The target was an SCP2 domain-containing protein from Microbacterium. Its site combined an exposed strand near the N-terminus, a sheet surface rich in arginine, and a neighbouring loop and helix bearing hydrophobic side chains.

Target sequence: MTRDRKFEWGGLSAGREDFVTAAEALTALEELVAEYADLSPETGLSDGEAFVRLSAGQRWAIVSTPGTRWFSVRVDSGHRARLDDATSTRAEAAMLLRTYVAVGAAFVRGEAVSDGDRLTVTAAGRRVSLVRPIADRLHGWVRGGR

The starting design was a 71-residue minibinder: DEVARLYALELLGDAERFFKERKIPVERLEDHVQDVFFEELSPGVYMTTMFVKHRGDYYRFTLWVDENANQ

Here is the predicted structure of the unmutated complex.
């Protein structure tokens, strides 16, 4: 049995020139949503993060970012993906934002493939796996195990 | 389900140690956890990932366990 660990810290690089602020991300999302007019797009800022909500019928997806290299997509079934890349440039961050919005759109359009507990979405030439997180159960485990 | 609990709690302990070693004050680290993902990559090989937001900073902690490895 072996263990391997990787710990990454986004705040350590506060002086870096690769930042996309939440306001810049929101502007990018507002421009991008024209491509998704059929999915009733809604954009905004919430708790320091830019977001877009896409929906069609009972399906919805929310893509969000604080404007750095941290991105998430979450969907109505409770599945989520989180992408972080400590090495992203501004151009790479912009492409990742477009990729994650495309993932959300593909889900809303019914293009996700179910494989057990995983949803797989291919969009913008990228395959993304969405899984249900277990964070909600963590508190019970901590209290029950103390 | 039991495997997920085991490695999620191990990773939480690792994260607590990470903050302590760097003298970053955190009370009840579990309250700052945004997401925990658990995945069996192949039989007996597990990946647990924990995302923390604390004082405006974002952290990712990842634990890989290969129960089949000879070391």

All structures and binding changes described here were computed, not measured in the lab. At the outset, the binder's third strand paired with the target's N-terminal strand, its first strand lay against the arginines, and its helix touched both ends of the target chain. Each trial added mutations to the current lead, the best design up to that point.

## Trial 1: D35W

D35W lowered computed binding and was not kept. Asp35, on the binder's first strand, had formed salt bridges with target Arg80 and Arg82. With tryptophan there, the binder could not be placed reliably. A bulky neutral ring probably made a poor substitute for a small carboxylate between two positive charges.

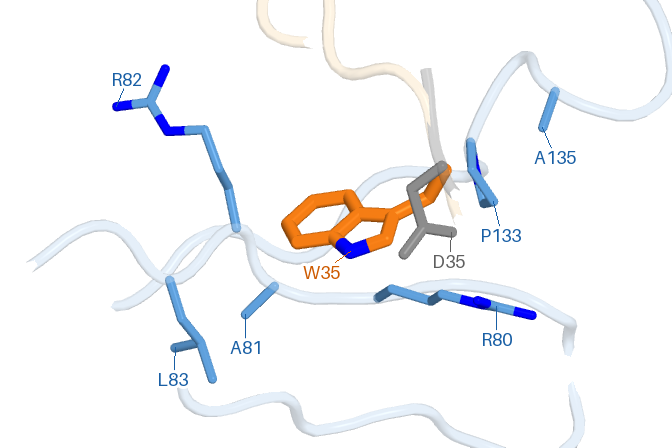
D35W near target Arg80 and Arg82, with the old side chain gray, the new one orange and target residues blue. Only one of the repeated predictions is pictured each time, with dashes for its possible hydrogen bonds; the discussion ignores those that don't recur across predictions.

## Trial 2: D1L, F37L, E39D

The combination of D1L, F37L and E39D ranked worse than the starting design. Binder Leu1 rested against target Arg137 but could not keep the salt bridge. On the first strand, Leu37 retained the phenylalanine's contacts with target Arg80, Val131 and Pro133 but lost Arg82, while Asp39 still paired with target Arg118. Either lost interaction could have contributed.

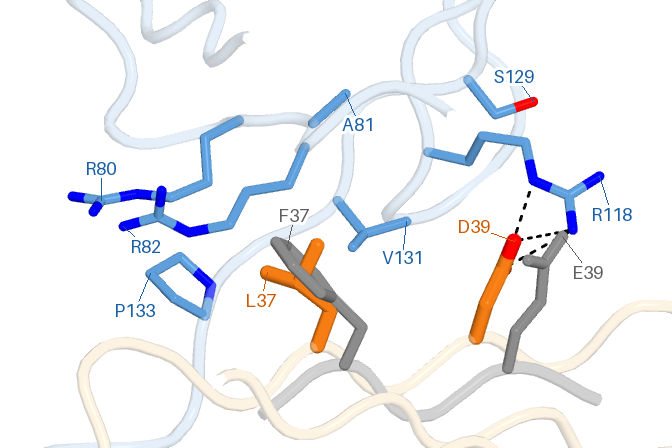
F37L and E39D beside target Arg80, Arg82, Arg118, Val131 and Pro133.

## Trial 3: E10D, I24F, D35W

Together, E10D, I24F and D35W scored below the current lead, and the modelled complex was uncertain. Glu10 on the binder's helix had formed salt bridges with target Arg3 and Arg5, whereas loop residue Ile24 had no consistent partner. D35W had been unfavorable alone and might account for the result, so little was learned about the other two.

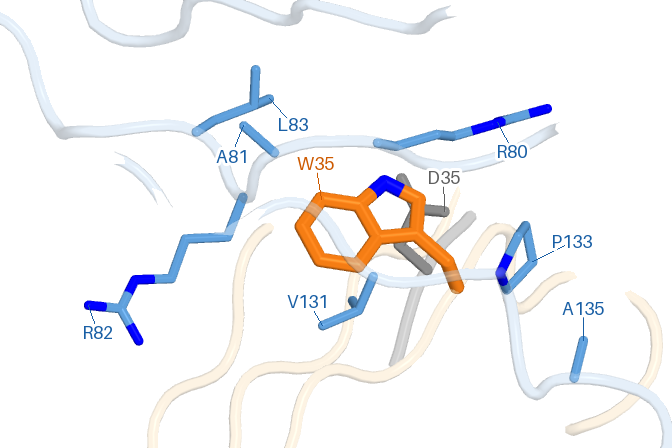
D35W among target Arg80, Arg82, Val131 and Pro133.

## Trial 4: L11Y, V33A, E39Q

Computed binding went down sharply with L11Y, V33A and E39Q. In the lead, helix residue Leu11 had grazed target Phe7, loop residue Val33 had lain against target Leu138, and Glu39 had paired with target Arg118. No dependable arrangement emerged for the variant. Crowding, reduced hydrophobic contact and the missing charge were all possible causes.

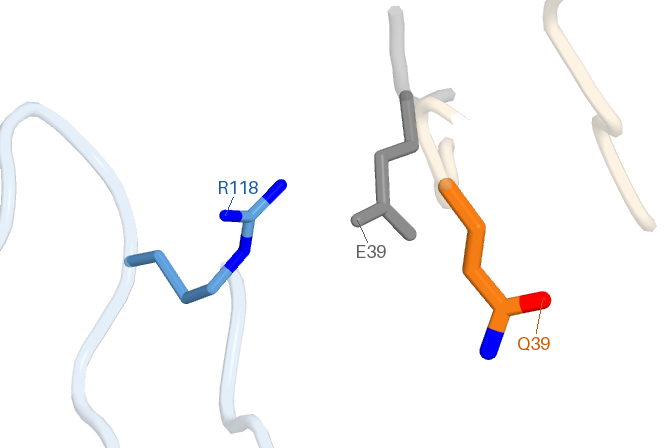
E39Q opposite target Arg118, with the variant laid onto the earlier design's pose.

## Trial 5: R28Q, D57G, F61M

R28Q, D57G and F61M left the ranking about the same and were not carried forward. Gln28 removed a binder loop charge that had sat near the equally positive target Arg143. On the third strand, Gly57 gave up contact with target Gly11, while Met61 took over the packing against target Phe7. The effects may have been small or may have cancelled.

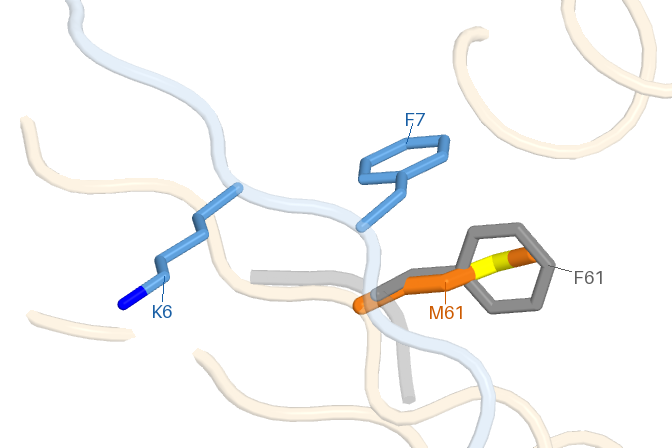
F61M beside target Lys6 and Phe7.

## Trial 6: D57E

D57E made no appreciable difference to computed binding, so the starting design remained the lead. Binder Asp57 had rested on target Gly11, and the longer glutamate only brushed Gly10 and Gly11. Neither acid formed a salt bridge, which suggested that extending the charge offered nothing here.

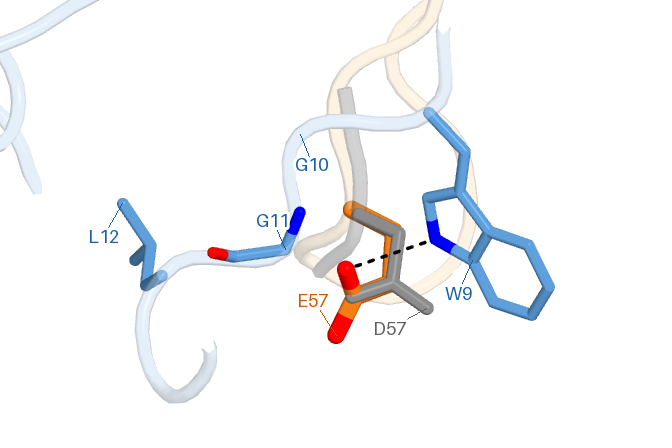
D57E alongside target Trp9, Gly10, Gly11 and Leu12.

## Trial 7: F37E, Y59I, R60V

The predicted effect of F37E, Y59I and R60V was strongly negative, and the binder's position became uncertain. Phe37 had covered target Val131, Pro133 and two arginines. On the third strand, Tyr59 had touched target Trp9, while Arg60 had lain against target Trp70 and formed salt bridges with Glu8 and Asp84. So much packing and charge pairing changed at once that no single mutation could be blamed.

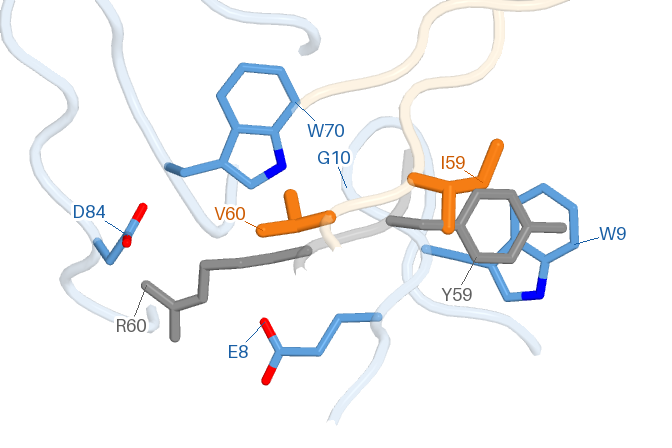
R60V and Y59I near target Glu8, Trp9, Trp70 and Asp84.

## Trial 8: D57F

D57F ranked far better and became the current lead. Where the aspartate had contacted only target Gly11, Phe57 lay against both Gly10 and Gly11. Binder Gly56 also gained a backbone hydrogen bond with target Leu12, although binder Phe18 lost contact with target Phe7.

Glycines leave their backbone exposed, offering a flat surface to an aromatic ring. That fit was a plausible reason for the gain, since glutamate had not helped and neither had glycine, which removed the charge in a combined trial.

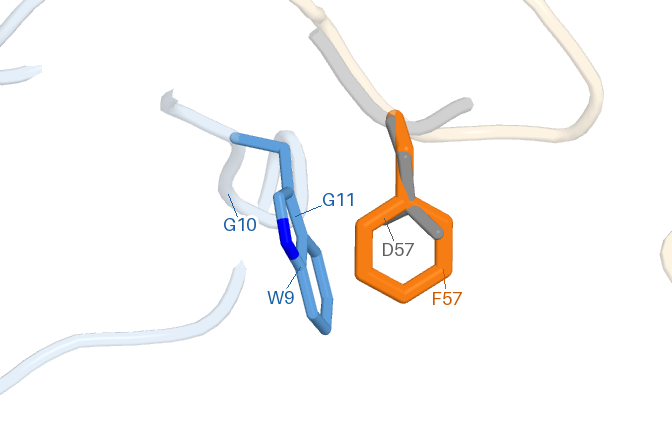
D57F beside target Trp9, Gly10 and Gly11.

## Trial 9: D1S, R5V, Q34L

With D1S, R5V and Q34L, computed binding went up, and all three joined Phe57 in the lead. Binder Ser1 gave up the salt bridge with target Arg137, and Val5 on the helix maintained contact with target Trp141. On the first strand, Leu34 packed against target Arg82, which glutamine had only skimmed. Arginine's hydrocarbon stem can support such packing, but the trial did not isolate it, and binder Asp31 also gained a salt bridge with target Arg143.

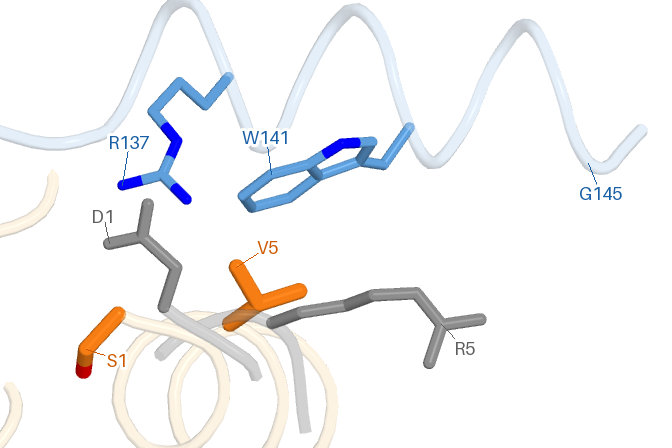
R5V and D1S near target Arg137, Trp141 and Gly145.

## Trial 10: L34V, V36A, F51Y

The variant carrying L34V, V36A and F51Y scored far below the new lead. Ala36 preserved the backbone hydrogen bond with target Ile134, and second-strand Tyr51 gained a hydrogen bond to target Asp84 while losing contact with Trp70. The shorter Val34 no longer packed against target Arg82, nor did binder Asp35 or Phe37. New hydrogen bonding apparently failed to make up for the lost packing.

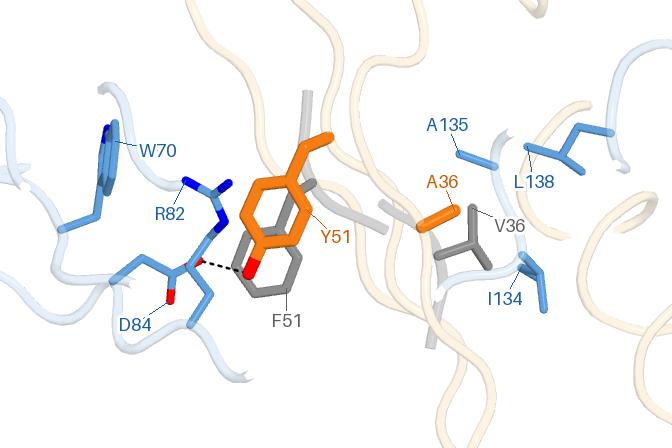
V36A and F51Y among target Trp70, Arg82, Asp84 and Ile134.

## Trial 11: A8E, D14E, E39S

A8E, D14E and E39S ranked far worse, leaving no trustworthy model of the complex. On the binder's helix, Ala8 had sat close to target Ile134 and Leu138, a hydrophobic setting probably ill suited to glutamate. Asp14 had paired with target Arg5, and lengthening it may have disturbed that geometry. Ser39 also lacked the charge that had complemented target Arg118.

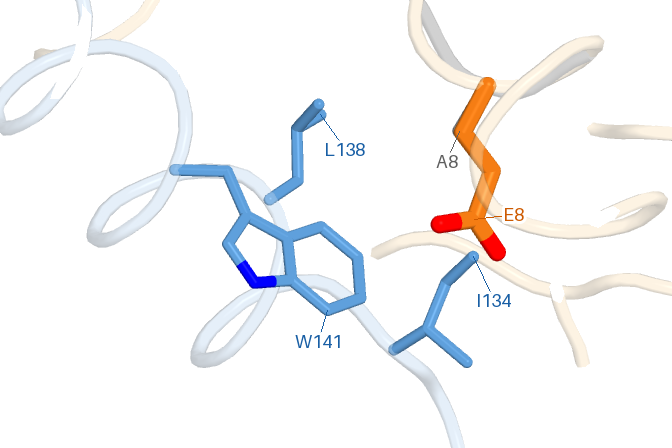
A8E near target Ile134, Leu138 and Trp141, with the variant laid onto the earlier design's pose.

## Trial 12: E30A, L34R, N70Q

E30A, L34R and N70Q had a large negative predicted effect. Binder loop residue Ala30 still touched target Val142, but the hydrogen bond to His139 disappeared. Arg34 traded packing against target Arg82 for a salt bridge with Glu49, and position 70 remained peripheral. Placing a positive charge where leucine had met an arginine may have cost more than the new pair returned.

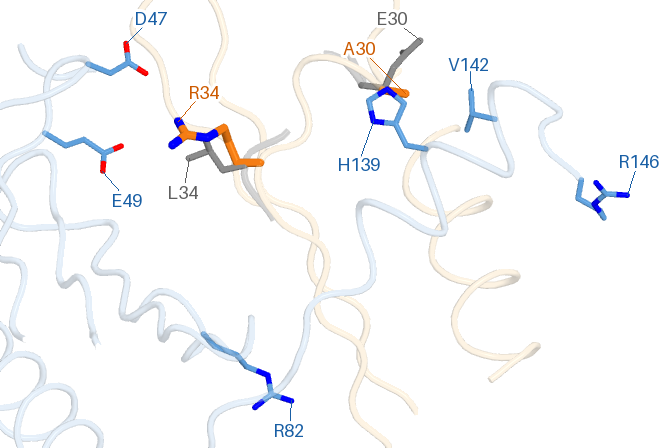
L34R and E30A with target Glu49, Arg82, His139 and Val142.

## Trial 13: E39R

On its own, E39R brought computed binding down. The salt bridge from binder Glu39 to target Arg118 gave way to two neighbouring positive charges, and binder Glu16 also lost its pairing with target Arg146. This single mutation supported the inference that position 39 benefited from an acid.

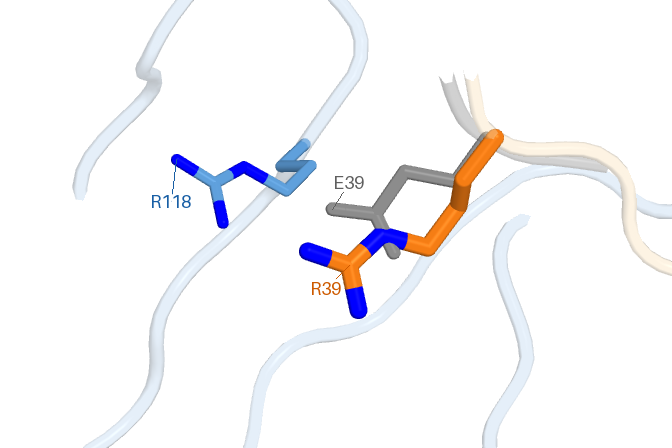
E39R opposite target Arg118.

## Trial 14: L34R, D35H, E39F

Combining L34R, D35H and E39F put the design far below the current lead, with no well-defined placement on the target. These first-strand positions had supplied packing against target Arg82 and salt bridges with Arg80, Arg82 and Arg118. Removing two acids while adding a base probably spoiled the strand's match to this positive surface.

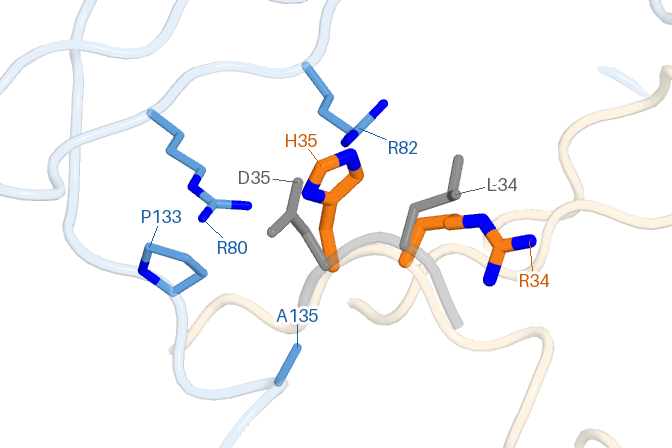
D35H and L34R near target Arg80 and Arg82, with the variant laid onto the earlier design's pose.

## Trial 15: D31N

The predicted effect of D31N was neutral, and the lead kept its aspartate. This binder loop residue had formed a salt bridge with target Arg143, whereas asparagine made only glancing contact with His139 and Arg143. Not every salt bridge mattered, perhaps because water competes well for charges on flexible loops.

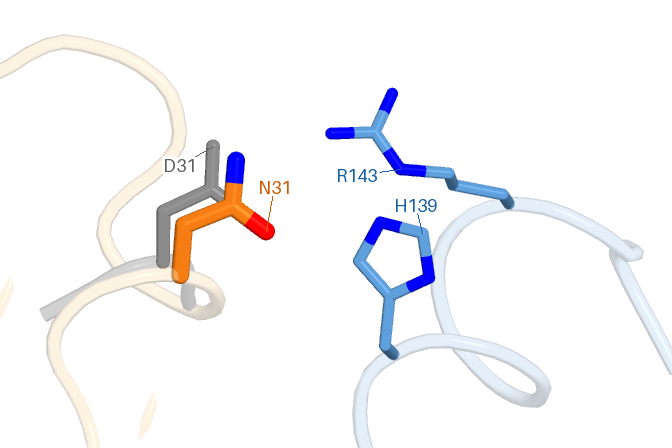
D31N beside target His139 and Arg143.

## Trial 16: F37Q

Computed binding fell steeply with F37Q. Binder Phe37 had spanned target Arg80, Arg82, Val131 and Pro133, but glutamine retained only Val131. The salt bridge from binder Glu16 to target Arg146 was lost too. An aromatic face can lie against both arginines and hydrophobic side chains, a double role that the flexible amide apparently could not fill.

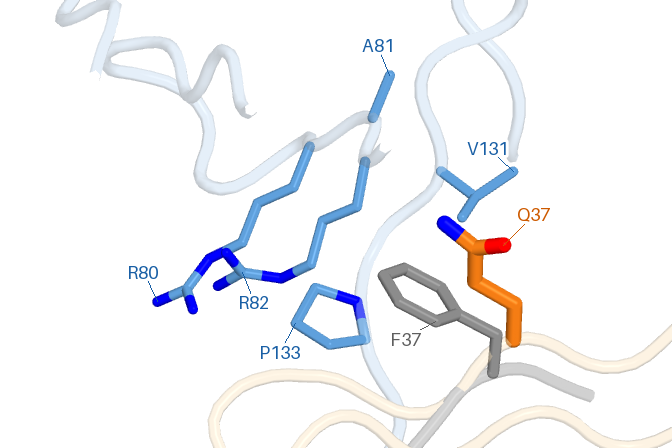
F37Q among target Arg80, Arg82, Val131 and Pro133.

## Trial 17: V5Y

V5Y scored above the current lead and was carried forward. Like valine, Tyr5 on the binder's helix packed against target Trp141, but it also made a hydrogen bond to that residue's backbone. Having both a ring and a hydroxyl probably explained the advantage. The gain came despite loss of the salt bridge from binder Asp31 to target Arg143, in keeping with trial 15.

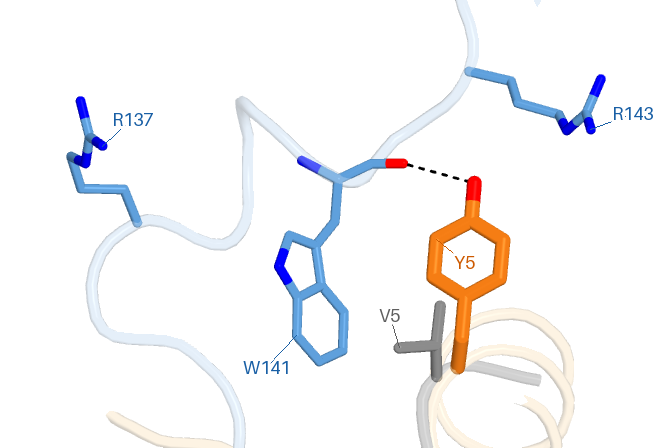
V5Y near target Arg137, Trp141 and Arg143.

## Trial 18: Y59L

Y59L ranked far worse and was discarded. Binder Tyr59 had by then been resting against target Leu12, whereas Leu59 contacted Trp9. The backbone hydrogen bond with target Gly10 passed from binder Arg60 to Tyr58, and helix residues Leu11 and Arg22 lost their contacts with target Phe7 and Trp9. The tyrosine may therefore have helped to set the alignment of the paired strands.

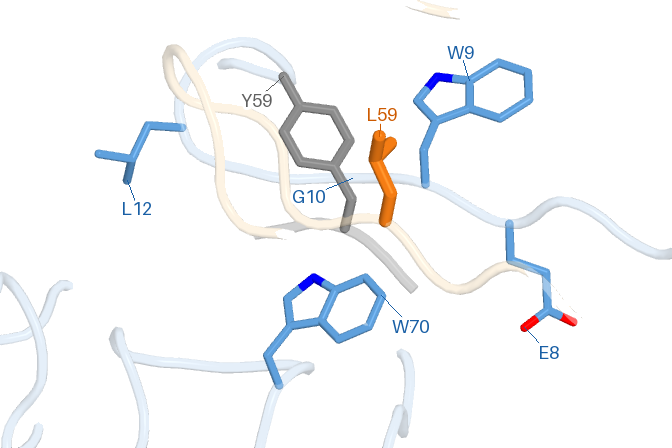
Y59L alongside target Trp9, Gly10 and Leu12.

## The final design and what the target favored

The best design came from trial 17. It carried D1S, R5Y, Q34L and D57F, ranked far better than the start, and had a confidently predicted interface.

Final sequence: SEVAYLYALELLGDAERFFKERKIPVERLEDHVLDVFFEELSPGVYMTTMFVKHRGFYYRFTLWVDENANQ

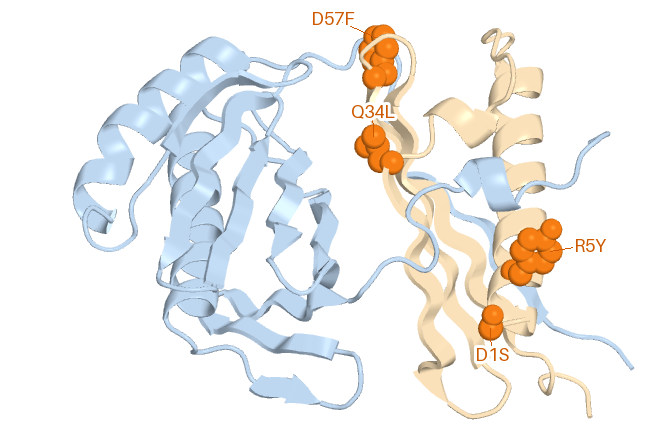
The whole final complex, with the target pale blue, the binder pale orange and side chains that differ from the start as orange spheres.

In the final model, binder Arg60, Thr62, Trp64 and Asp66 made backbone hydrogen bonds with target Gly10, Glu8, Lys6 and Asp4, a pairing shifted by two residues from the start. Along this strand, the predictions favored aromatic side chains at binder positions 57 and 59. Phe57 had no steady target contact in the final model, however, so its earlier packing against glycine did not fully explain its benefit.

Against the target's arginines, the predictions favored a first strand mixing acids with hydrophobic groups: Asp35 for target Arg80 and Arg82, Glu39 for Arg118, and Phe37 across the arginines, Val131 and Pro133. Binder Leu34 suited this pattern, although it was never tested alone. On the helix, tyrosine was preferred to valine at position 5, facing target Trp141.

The predictions argued against a bulky neutral residue at binder position 35, a positive charge at 39, a polar replacement for Phe37, or leucine in place of Tyr59. They generally favored adding polar contacts while preserving packing, since variants that gave up packing on target Arg82 for a new hydrogen bond or salt bridge ranked far worse.